A nanobody against an archaeal glutaredoxin

The starting design is a nanobody that meets its target, a glutaredoxin from a Candidatus Helarchaeota archaeon, with all three CDR loops and part of its framework. Every structure and effect described here comes from a computer prediction, and none has been measured.

Target sequence: MEPKTVSGNIQKHDVMLYTISTCIWCVRLKNKLKNRDIQYKYIDIDLIPHKEKERIKRQLREVKSRLAFPMMFVDDSFIPNMETDQKIEELVRDGNDV

Starting nanobody: QVQLVESGGGLVQAGGSLRLSCAASGYTSSIDLMGWYRQAPGKERELVAGIDLNDGSTYYADSVKGRFTISRDNAKNTVYLQMNSLKPEDTAVYYCAASSEADIGLYYWGQGTQVTVSS

Modelled complex:
């Protein structure tokens, strides 16, 4: 399943989310990225076929044993939930650096 | 533990308004996000609106934008959903939800309050 892309002018880094479509934390993170004009990709894992969902969950468990969504990756590095606000500020600063 | 009690549901004619309240009690200092979900018969529960209790940011489903407003009191232990221009499609059981950044996989839920919009 290919991720959906939300366009934004800040594109220096690859931002990838794994989300649940009805998850308020997931909606919150998507809105934070959009409001800061950061391009990101996402997969709502509750909306994809069961086999693909289970495959993705197995891959994510290699990073974190107890899955909780959203999960954010920047340049393939997992960003812990408590660090996402700081990472967003860093992405904005890097995107504005001339 | 956190307990959530919804109130304000009822029967209203299309075009009318209702205001839902959700009172949180117990260990509420740990709650960072609150919101409203709804579930109509035969449908999956859907997010309606949410509010970040730390910075006041609000979030809405597209189906309710411009008609519904989520707000909170100063103590951050009660949230409200003002529902205007109600449609029969808004008929559902409305649930209050709360969650903590410390454990984003865990949600506290209220018992639900019925909203019925007649044509």
């Amino acid at each position: 399943m290919e991720p959906k892309t939300v366009s934004g002018n800040i594109q220096k880094h690859d931002v990838m989310l794994y989300t649940i479509s009805t998850c308020i934390w997931c909606v919150r993170l998507k809105n934070k990225l959009k409001n800061r004009d950061i391009q990101y990709k996402y997969i709502d894992i509750d909306l994809i076929p069961h086999k693909e969902k289970e495959r993705i969950k197995r891959q994510l468990r290699e990073v974190k044993s107890r899955l909780a969504f959203p999960m954010m990756f920047v340049d393939d590095s997992f960003i812990p939930n408590m660090e996402t606000d700081q990472k967003i500020e860093e992405l904005v600063r890097d995107g504005n650096d001339v | 533990q956190v307990q959530l009690v919804e109130s304000g549901g009822g029967l209203v004619q299309a075009g009318g308004s209702l205001r839902l309240s959700c009172a949180a009690s117990g260990y509420t200092s740990s709650i960072d996000l609150m919101g409203w979900y709804r579930q109509a018969p035969g449908k999956e529960r859907e997010l309606v609106a949410g509010i970040d209790l730390n910075d006041g940011s609000t979030y809405y489903a597209d189906s309710v934008k411009g008609r519904f407003t989520i707000s909170r009191d100063n103590a951050k232990n009660t949230v409200y959903l003002q529902m205007n221009s109600l449609k029969p499609e808004d008929t559902a059981v409305y649930y209050c939800a709360a969650s903590s950044e410390a454990d984003i996989g865990l949600y506290y839920w209220g018992q639900g309050t019925q909203v019925t919009v007649s044509s």

Residues are numbered sequentially along each chain, without an antibody numbering scheme. The nanobody sits over a target helix bearing Ile24, Trp25, Val27, Arg28 and Asn31. Its framework Tyr37 hydrogen-bonds to the backbone of target Thr22 and Ile24, while CDR3 reaches across to target Arg66, Ala68, Phe69 and Asn81. Each trial makes its swaps in the running best, initially this design, and is compared with it.

1. The binder's Tyr59, in CDR2, lies against target Val27, Arg28 and Asn31. Is predicted binding lost with aspartate in place of Tyr59? Yes, it declines sharply, and the model cannot place the nanobody with confidence. Aspartate might seem a partner for Arg28, but its short, charged side chain probably cannot cover the helix as the ring does.

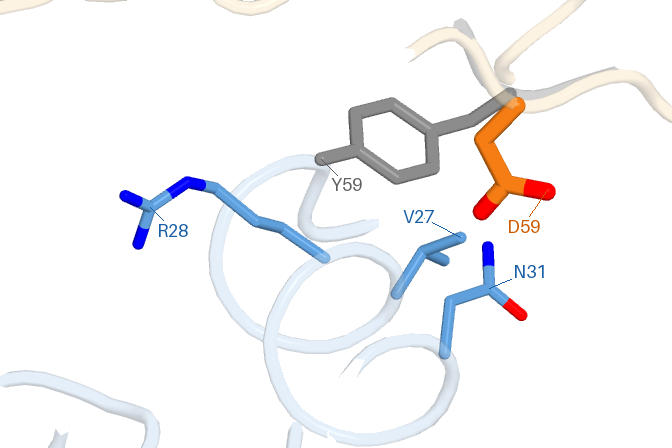
Aspartate (orange) in place of Tyr59 (gray), overlaid on the earlier pose beside target Val27, Arg28 and Asn31 (blue). Only one of the repeated predictions is pictured each time, with dashes for its possible hydrogen bonds; only those that persist from model to model count as bonds in the text.

2. What does arginine in place of Tyr59, the same ring over Val27, Arg28 and Asn31, do to predicted affinity? It lowers it greatly, leaving no reliable pose. Arginine has length, but it lacks the broad ring and would bring positive charge near target Arg28, both plausible liabilities.

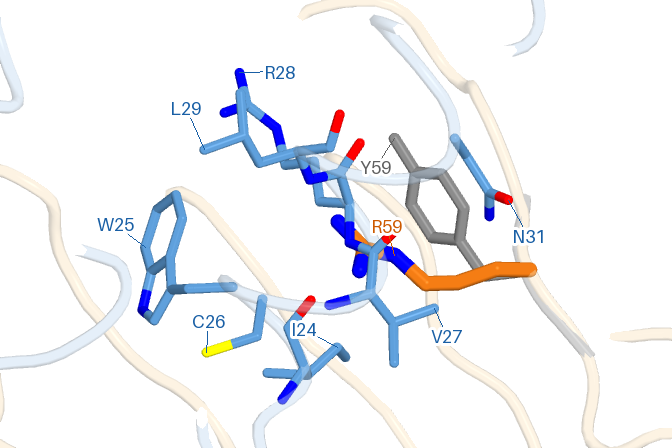
Arginine in place of Tyr59, overlaid on the earlier pose near target Val27, Arg28 and Asn31.

3. In the binder's CDR3, Ser99 touches target Trp25 and hydrogen-bonds to it. Would tyrosine in place of Ser99 be a gain or a loss for modelled binding? A large loss, with the docking now uncertain. Aromatic rings often pair well, but this spot may only have room for a small hydrogen-bonding group.

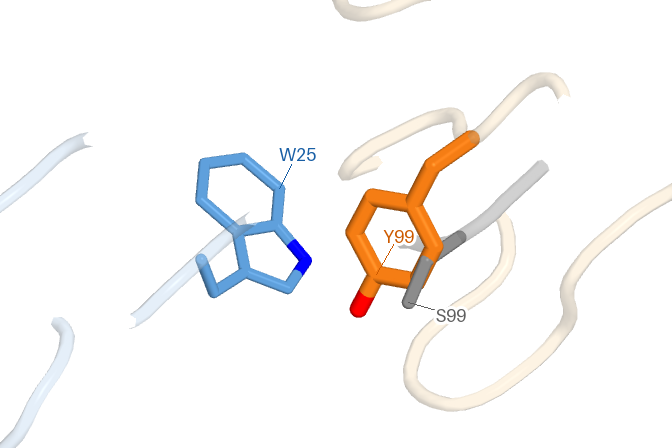
Tyrosine in place of Ser99, with target Trp25.

4. The binder's Leu33, in CDR1, nestles against target Ile24, Trp25 and Arg28, while Gly50 in CDR2 grazes Ile24. What is the impact on computed binding strength of methionine in place of Leu33 together with arginine in place of Gly50? It decreases steeply, and no dependable pose emerges. A charge beside nonpolar Ile24 and positive Arg28 could be costly, though this trial cannot separate the swaps.

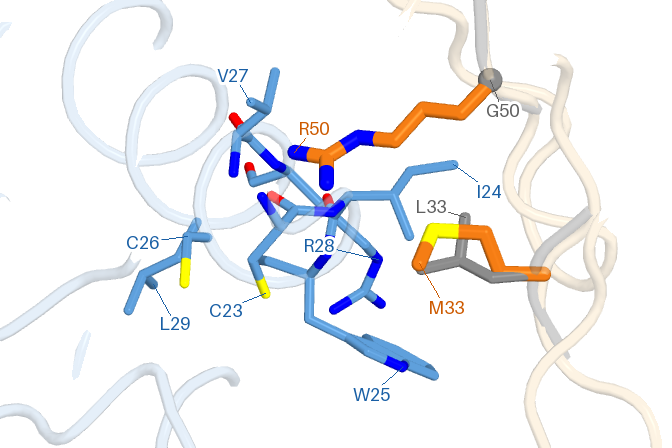
Methionine in place of Leu33 and arginine in place of Gly50, overlaid on the earlier pose near target Ile24, Trp25 and Arg28.

5. The binder's Tyr59 covers target Val27, Arg28 and Asn31, and Gly105 in CDR3 only brushes target Ala68. Is predicted binding lost with glutamate in place of Tyr59 and arginine in place of Gly105? Yes, it declines. Glu59 still touches Val27 and Asn31, hydrogen-bonding to the latter, but misses Arg28. Arg105 lies against Ala68 and the like-charged target Arg66, and the salt bridge from binder Asp103 to Arg66 disappears. Either the missing ring or the repulsion could be responsible.

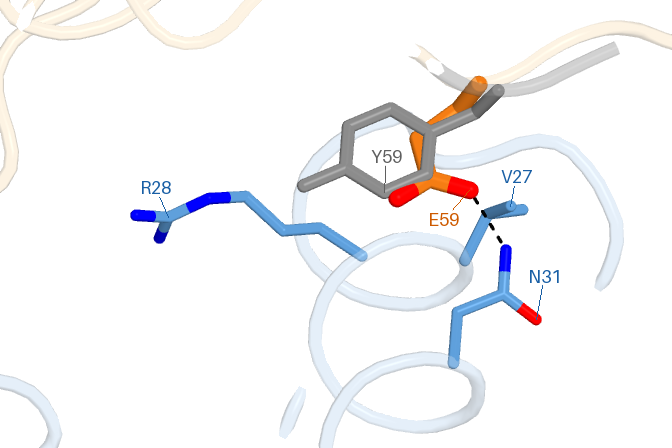
Glutamate in place of Tyr59, with target Val27, Arg28 and Asn31.

6. The binder's Leu33 meets target Ile24, Trp25 and Arg28. What does methionine in place of Leu33, on its own, do to expected affinity? It lowers it, and the pose becomes uncertain. Both residues are hydrophobic, so a compact, branched shape may be what matters. The drop is smaller than in trial 4, suggesting that Arg50 added harm there.

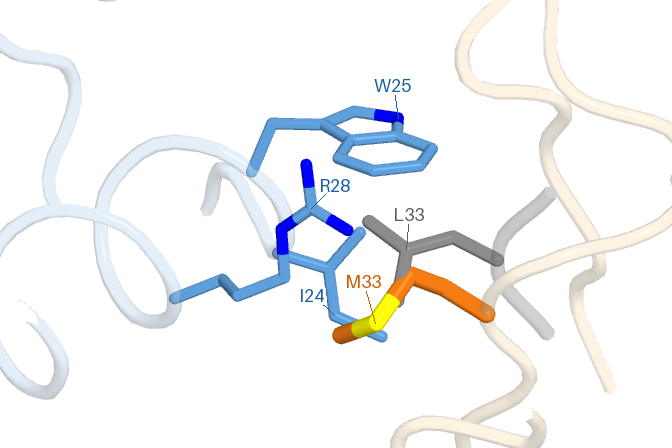
Methionine in place of Leu33, with target Ile24, Trp25 and Arg28.

7. The binder's Gly105 makes only glancing contact with target Ala68. Would serine in place of Gly105 be a gain or a loss for predicted binding? A gain, and this design becomes the running best. Ser105 touches Ala68 just as lightly, so the contacts do not explain the result. Serine may steady CDR3, being less flexible than glycine.

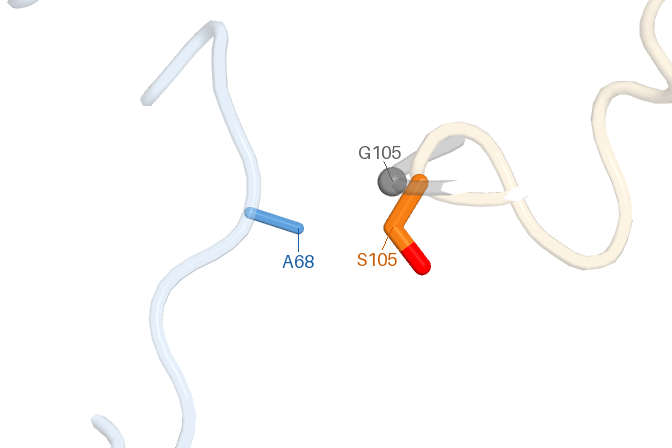
Serine in place of Gly105, with target Ala68.

8. The binder's Leu33 rests on target Ile24, Trp25 and Arg28, and Tyr107 in CDR3 also leans on Ile24. How does modelled binding strength respond to tyrosine in place of Leu33 and isoleucine in place of Tyr107? It decreases greatly, and the model finds no convincing placement. A ring may crowd position 33, or isoleucine may cover Ile24 less well from position 107; their shares are unknown.

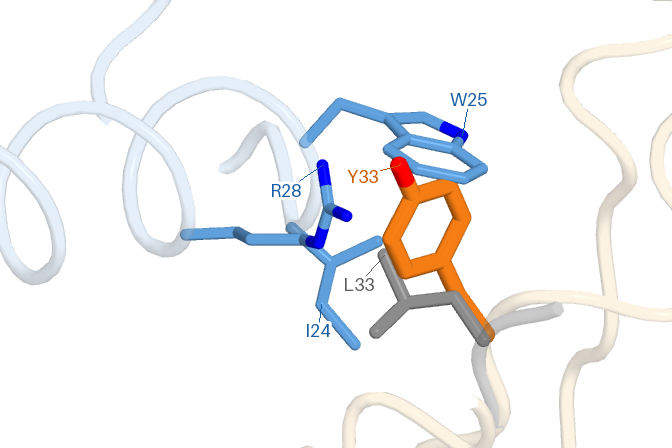
Tyrosine in place of Leu33, overlaid on the earlier pose beside target Ile24, Trp25 and Arg28.

9. The binder's Gly35, in CDR1, lies at the edge of contact with target Ile24. Is computed binding lost with histidine in place of Gly35? Yes, it declines. His35 and binder Tyr59 both now press against Ile24, but Tyr37 loses its hydrogen bond to that residue's backbone, and binder Ile104 leaves target Asn81. The added bulk seems to shift the partners, costing more than the new packing returns.

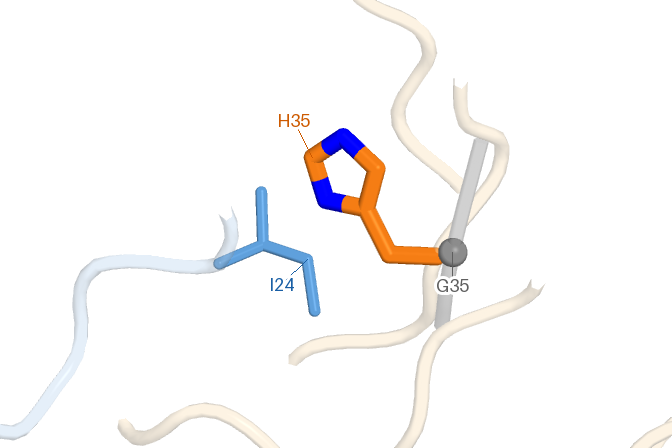
Histidine in place of Gly35, with target Ile24.

10. The binder's Ser100, in CDR3, just skims target Trp25. What does tryptophan in place of Ser100 do to predicted affinity? It lowers it sharply, with no trustworthy pose. Light contact need not mean spare room, and so large a ring may distort the loop around Trp25.

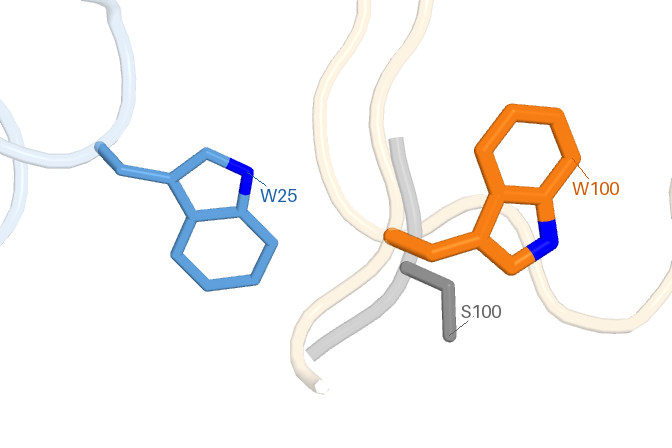
Tryptophan in place of Ser100, with target Trp25.

11. The binder's Tyr59 still spans target Val27, Arg28 and Asn31. Would alanine in place of Tyr59 be a gain or a loss for expected binding? A large loss, and the nanobody's position becomes doubtful. Alanine adds no charge, which points to the missing ring as a problem shared with the earlier swaps here.

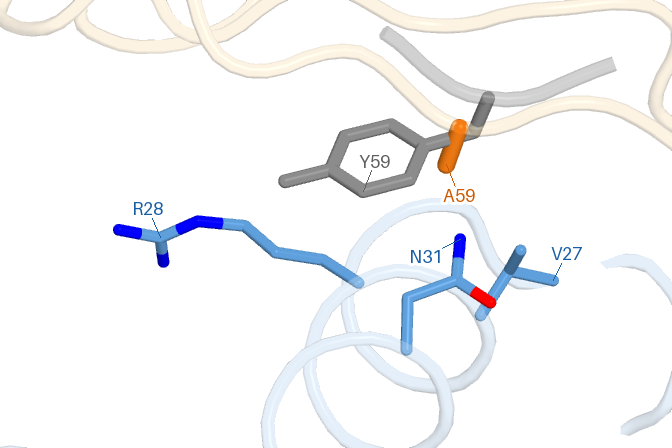
Alanine in place of Tyr59, with target Val27, Arg28 and Asn31.

12. In the binder's CDR3, Glu101 lies against target Trp25, close to the like-charged target Asp85. What is the impact of arginine in place of Glu101 on predicted binding strength? It increases, and Arg101 joins Ser105 in the running best. Arginine keeps the Trp25 contact, reaches target Met82 and forms a salt bridge with Asp85. Turning repulsion into attraction probably outweighs its own nearness to target Arg28.

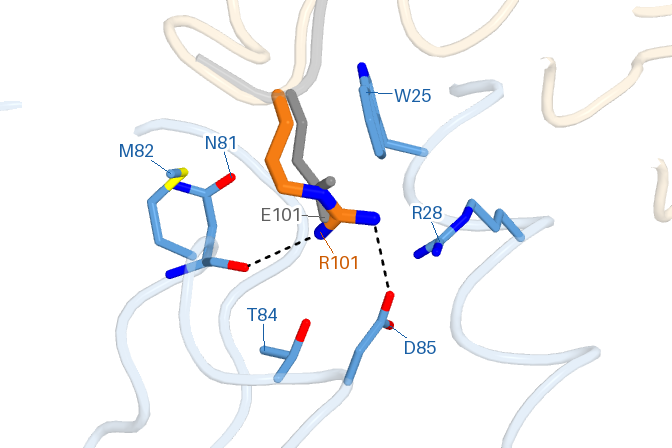
Arginine in place of Glu101, with target Trp25, Arg28, Met82 and Asp85.

13. The binder's Arg101 now touches target Trp25 and Met82 and pairs with Asp85, while Tyr107 leans on target Ile24. Is modelled binding lost with alanine in place of Arg101 and serine in place of Tyr107? Yes, it declines. Ala101 retains only Trp25, and Ser107 has no lasting contact with the target. The lost salt bridge and lost packing may both contribute.

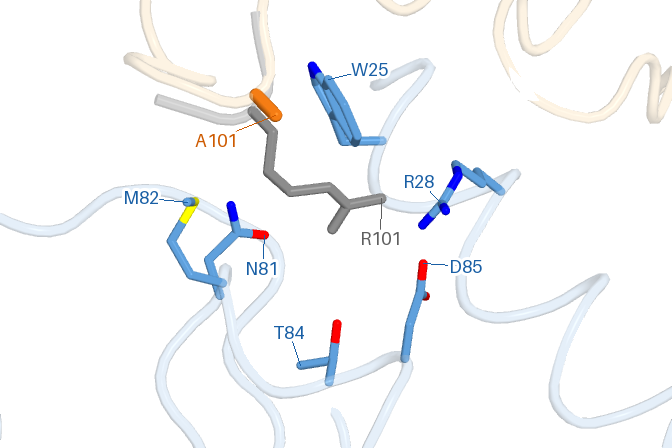
Alanine in place of Arg101, with target Trp25, Met82 and Asp85.

14. The binder's Ser99 sits against target Trp25 and hydrogen-bonds to it. What does asparagine in place of Ser99 do to computed affinity? It lowers it greatly, leaving the pose unresolved. Asparagine can form hydrogen bonds too, so this result and the tyrosine one suggest that serine's small size and exact reach matter.

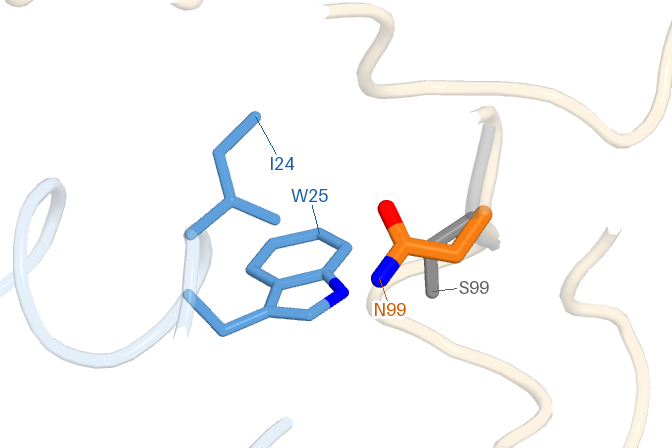
Asparagine in place of Ser99, overlaid on the earlier pose near target Ile24 and Trp25.

15. The binder's Met34, in CDR1, has only marginal contact with target Ile24. Would aspartate in place of Met34 be a gain or a loss for predicted binding? A large loss, without a credible docking. That faint contact explains little. This position usually points into a nanobody's core, where a buried charge could unsettle the fold beneath the binding surface.

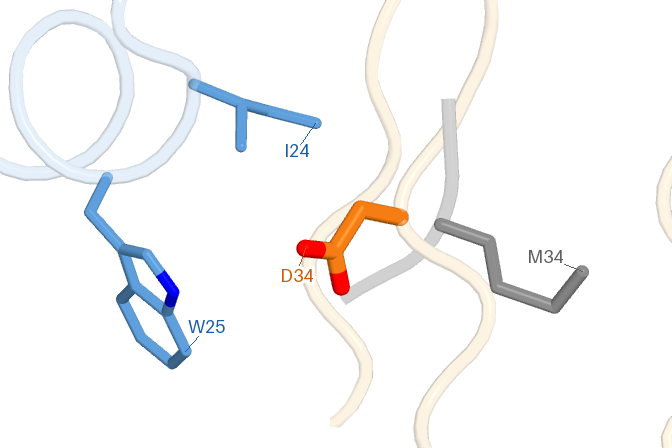
Aspartate in place of Met34, overlaid on the earlier pose near target Ile24 and Trp25.

16. The binder's Tyr59 stretches across target Val27, Arg28 and Asn31. How does glycine in place of Tyr59 affect expected binding strength? It decreases steeply. Gly59 only grazes Val27 and Asn31, again suggesting that this part of the helix needs a broad side chain over it.

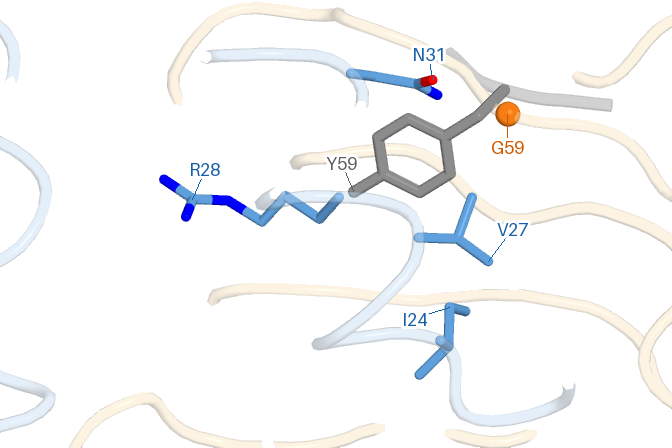
Glycine in place of Tyr59, with target Val27, Arg28 and Asn31.

17. The binder's Leu33 contacts target Ile24, Trp25 and Arg28, while Gly50 scarcely reaches Ile24. Is predicted binding lost with valine in place of Leu33 and methionine in place of Gly50? No, it is gained, and both swaps enter the running best. Val33 keeps Ile24 and Trp25, while Met50 settles against Ile24 and Arg28. Elsewhere in the binder, Tyr37 now rests on Ile24, the Thr58 backbone hydrogen-bonds to target Asn31, and Tyr59 gives up Arg28. The smaller valine may make room for methionine to fill a gap, but neither swap is tested alone.

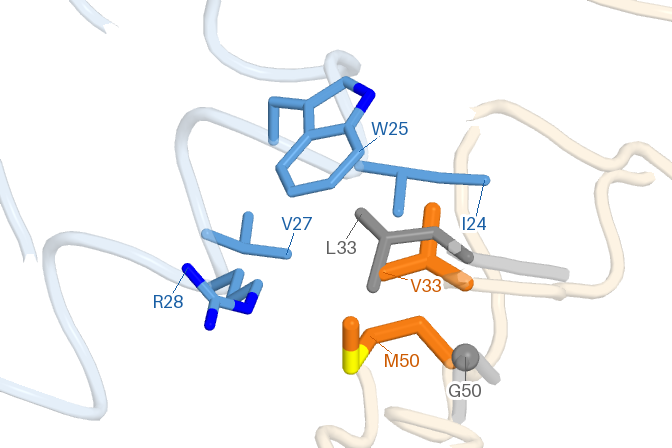
Valine in place of Leu33 and methionine in place of Gly50, with target Ile24, Trp25 and Arg28.

18. In the running best, CDR2 makes salt bridges from Asp52 to target Arg28 and from Asp55 to target Lys32. What do serine in place of Asp52 and lysine in place of Asp55 do to modelled affinity? They lower it sharply, and the model settles on no firm pose. Serine removes the charge that pairs with Arg28, and lysine would face a like charge; either could account for the drop.

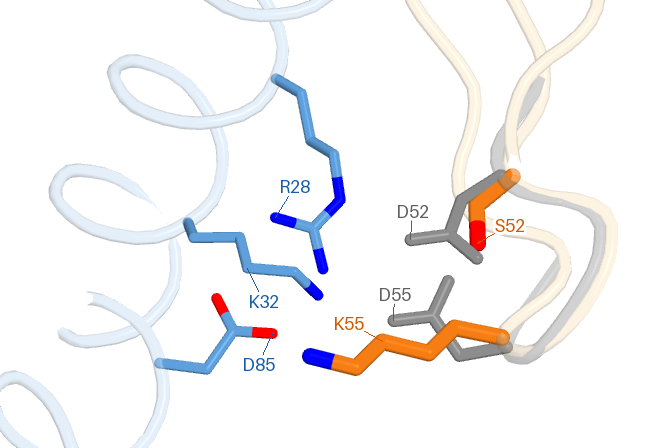
Serine in place of Asp52 and lysine in place of Asp55, overlaid on the earlier pose near target Arg28 and Lys32.

The overall best is the design from trial 17, carrying Val33, Met50, Arg101 and Ser105. It is predicted to bind far better than the starting nanobody, with a confidently modelled interface.

Final nanobody: QVQLVESGGGLVQAGGSLRLSCAASGYTSSIDVMGWYRQAPGKERELVAMIDLNDGSTYYADSVKGRFTISRDNAKNTVYLQMNSLKPEDTAVYYCAASSRADISLYYWGQGTQVTVSS

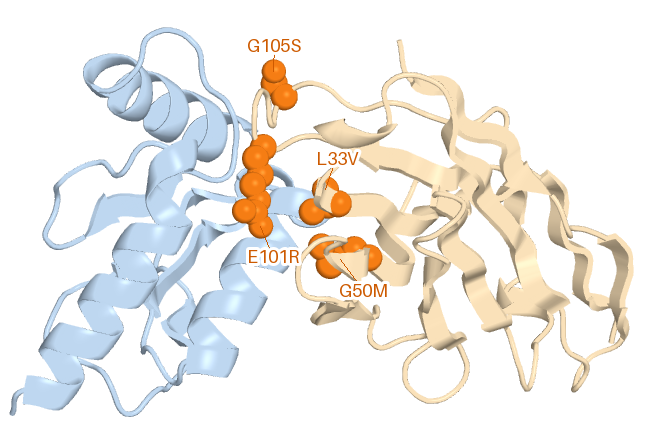
The final complex, with the target pale blue, the binder pale orange and the side chains that differ from the start as orange spheres.

The predictions favor a close, largely hydrophobic fit around target Ile24, Trp25 and Val27. On the binder, that means compact, branched valine at 33 paired with methionine at 50, and tyrosine at 59 covering target Val27 and Asn31. Binder Tyr37, Leu47, Ile104 and Tyr107 complete the surface, though none is tested individually. Small residues are favored nearby: glycine at 35, serine at 99 for its hydrogen bond to Trp25, and serine at 100 and 105.

Around this patch, the predictions favor complementary charges, with binder Arg101 facing target Asp85 and binder Asp52 and Asp55 facing target Arg28 and Lys32. They argue against losing the ring at binder position 59, lengthening the side chain at 33, adding bulk at 35, 99 or 100, and putting a negative charge at 34. Positive charges at binder positions 50, 55 and 105 also look risky, although each appears only alongside another swap.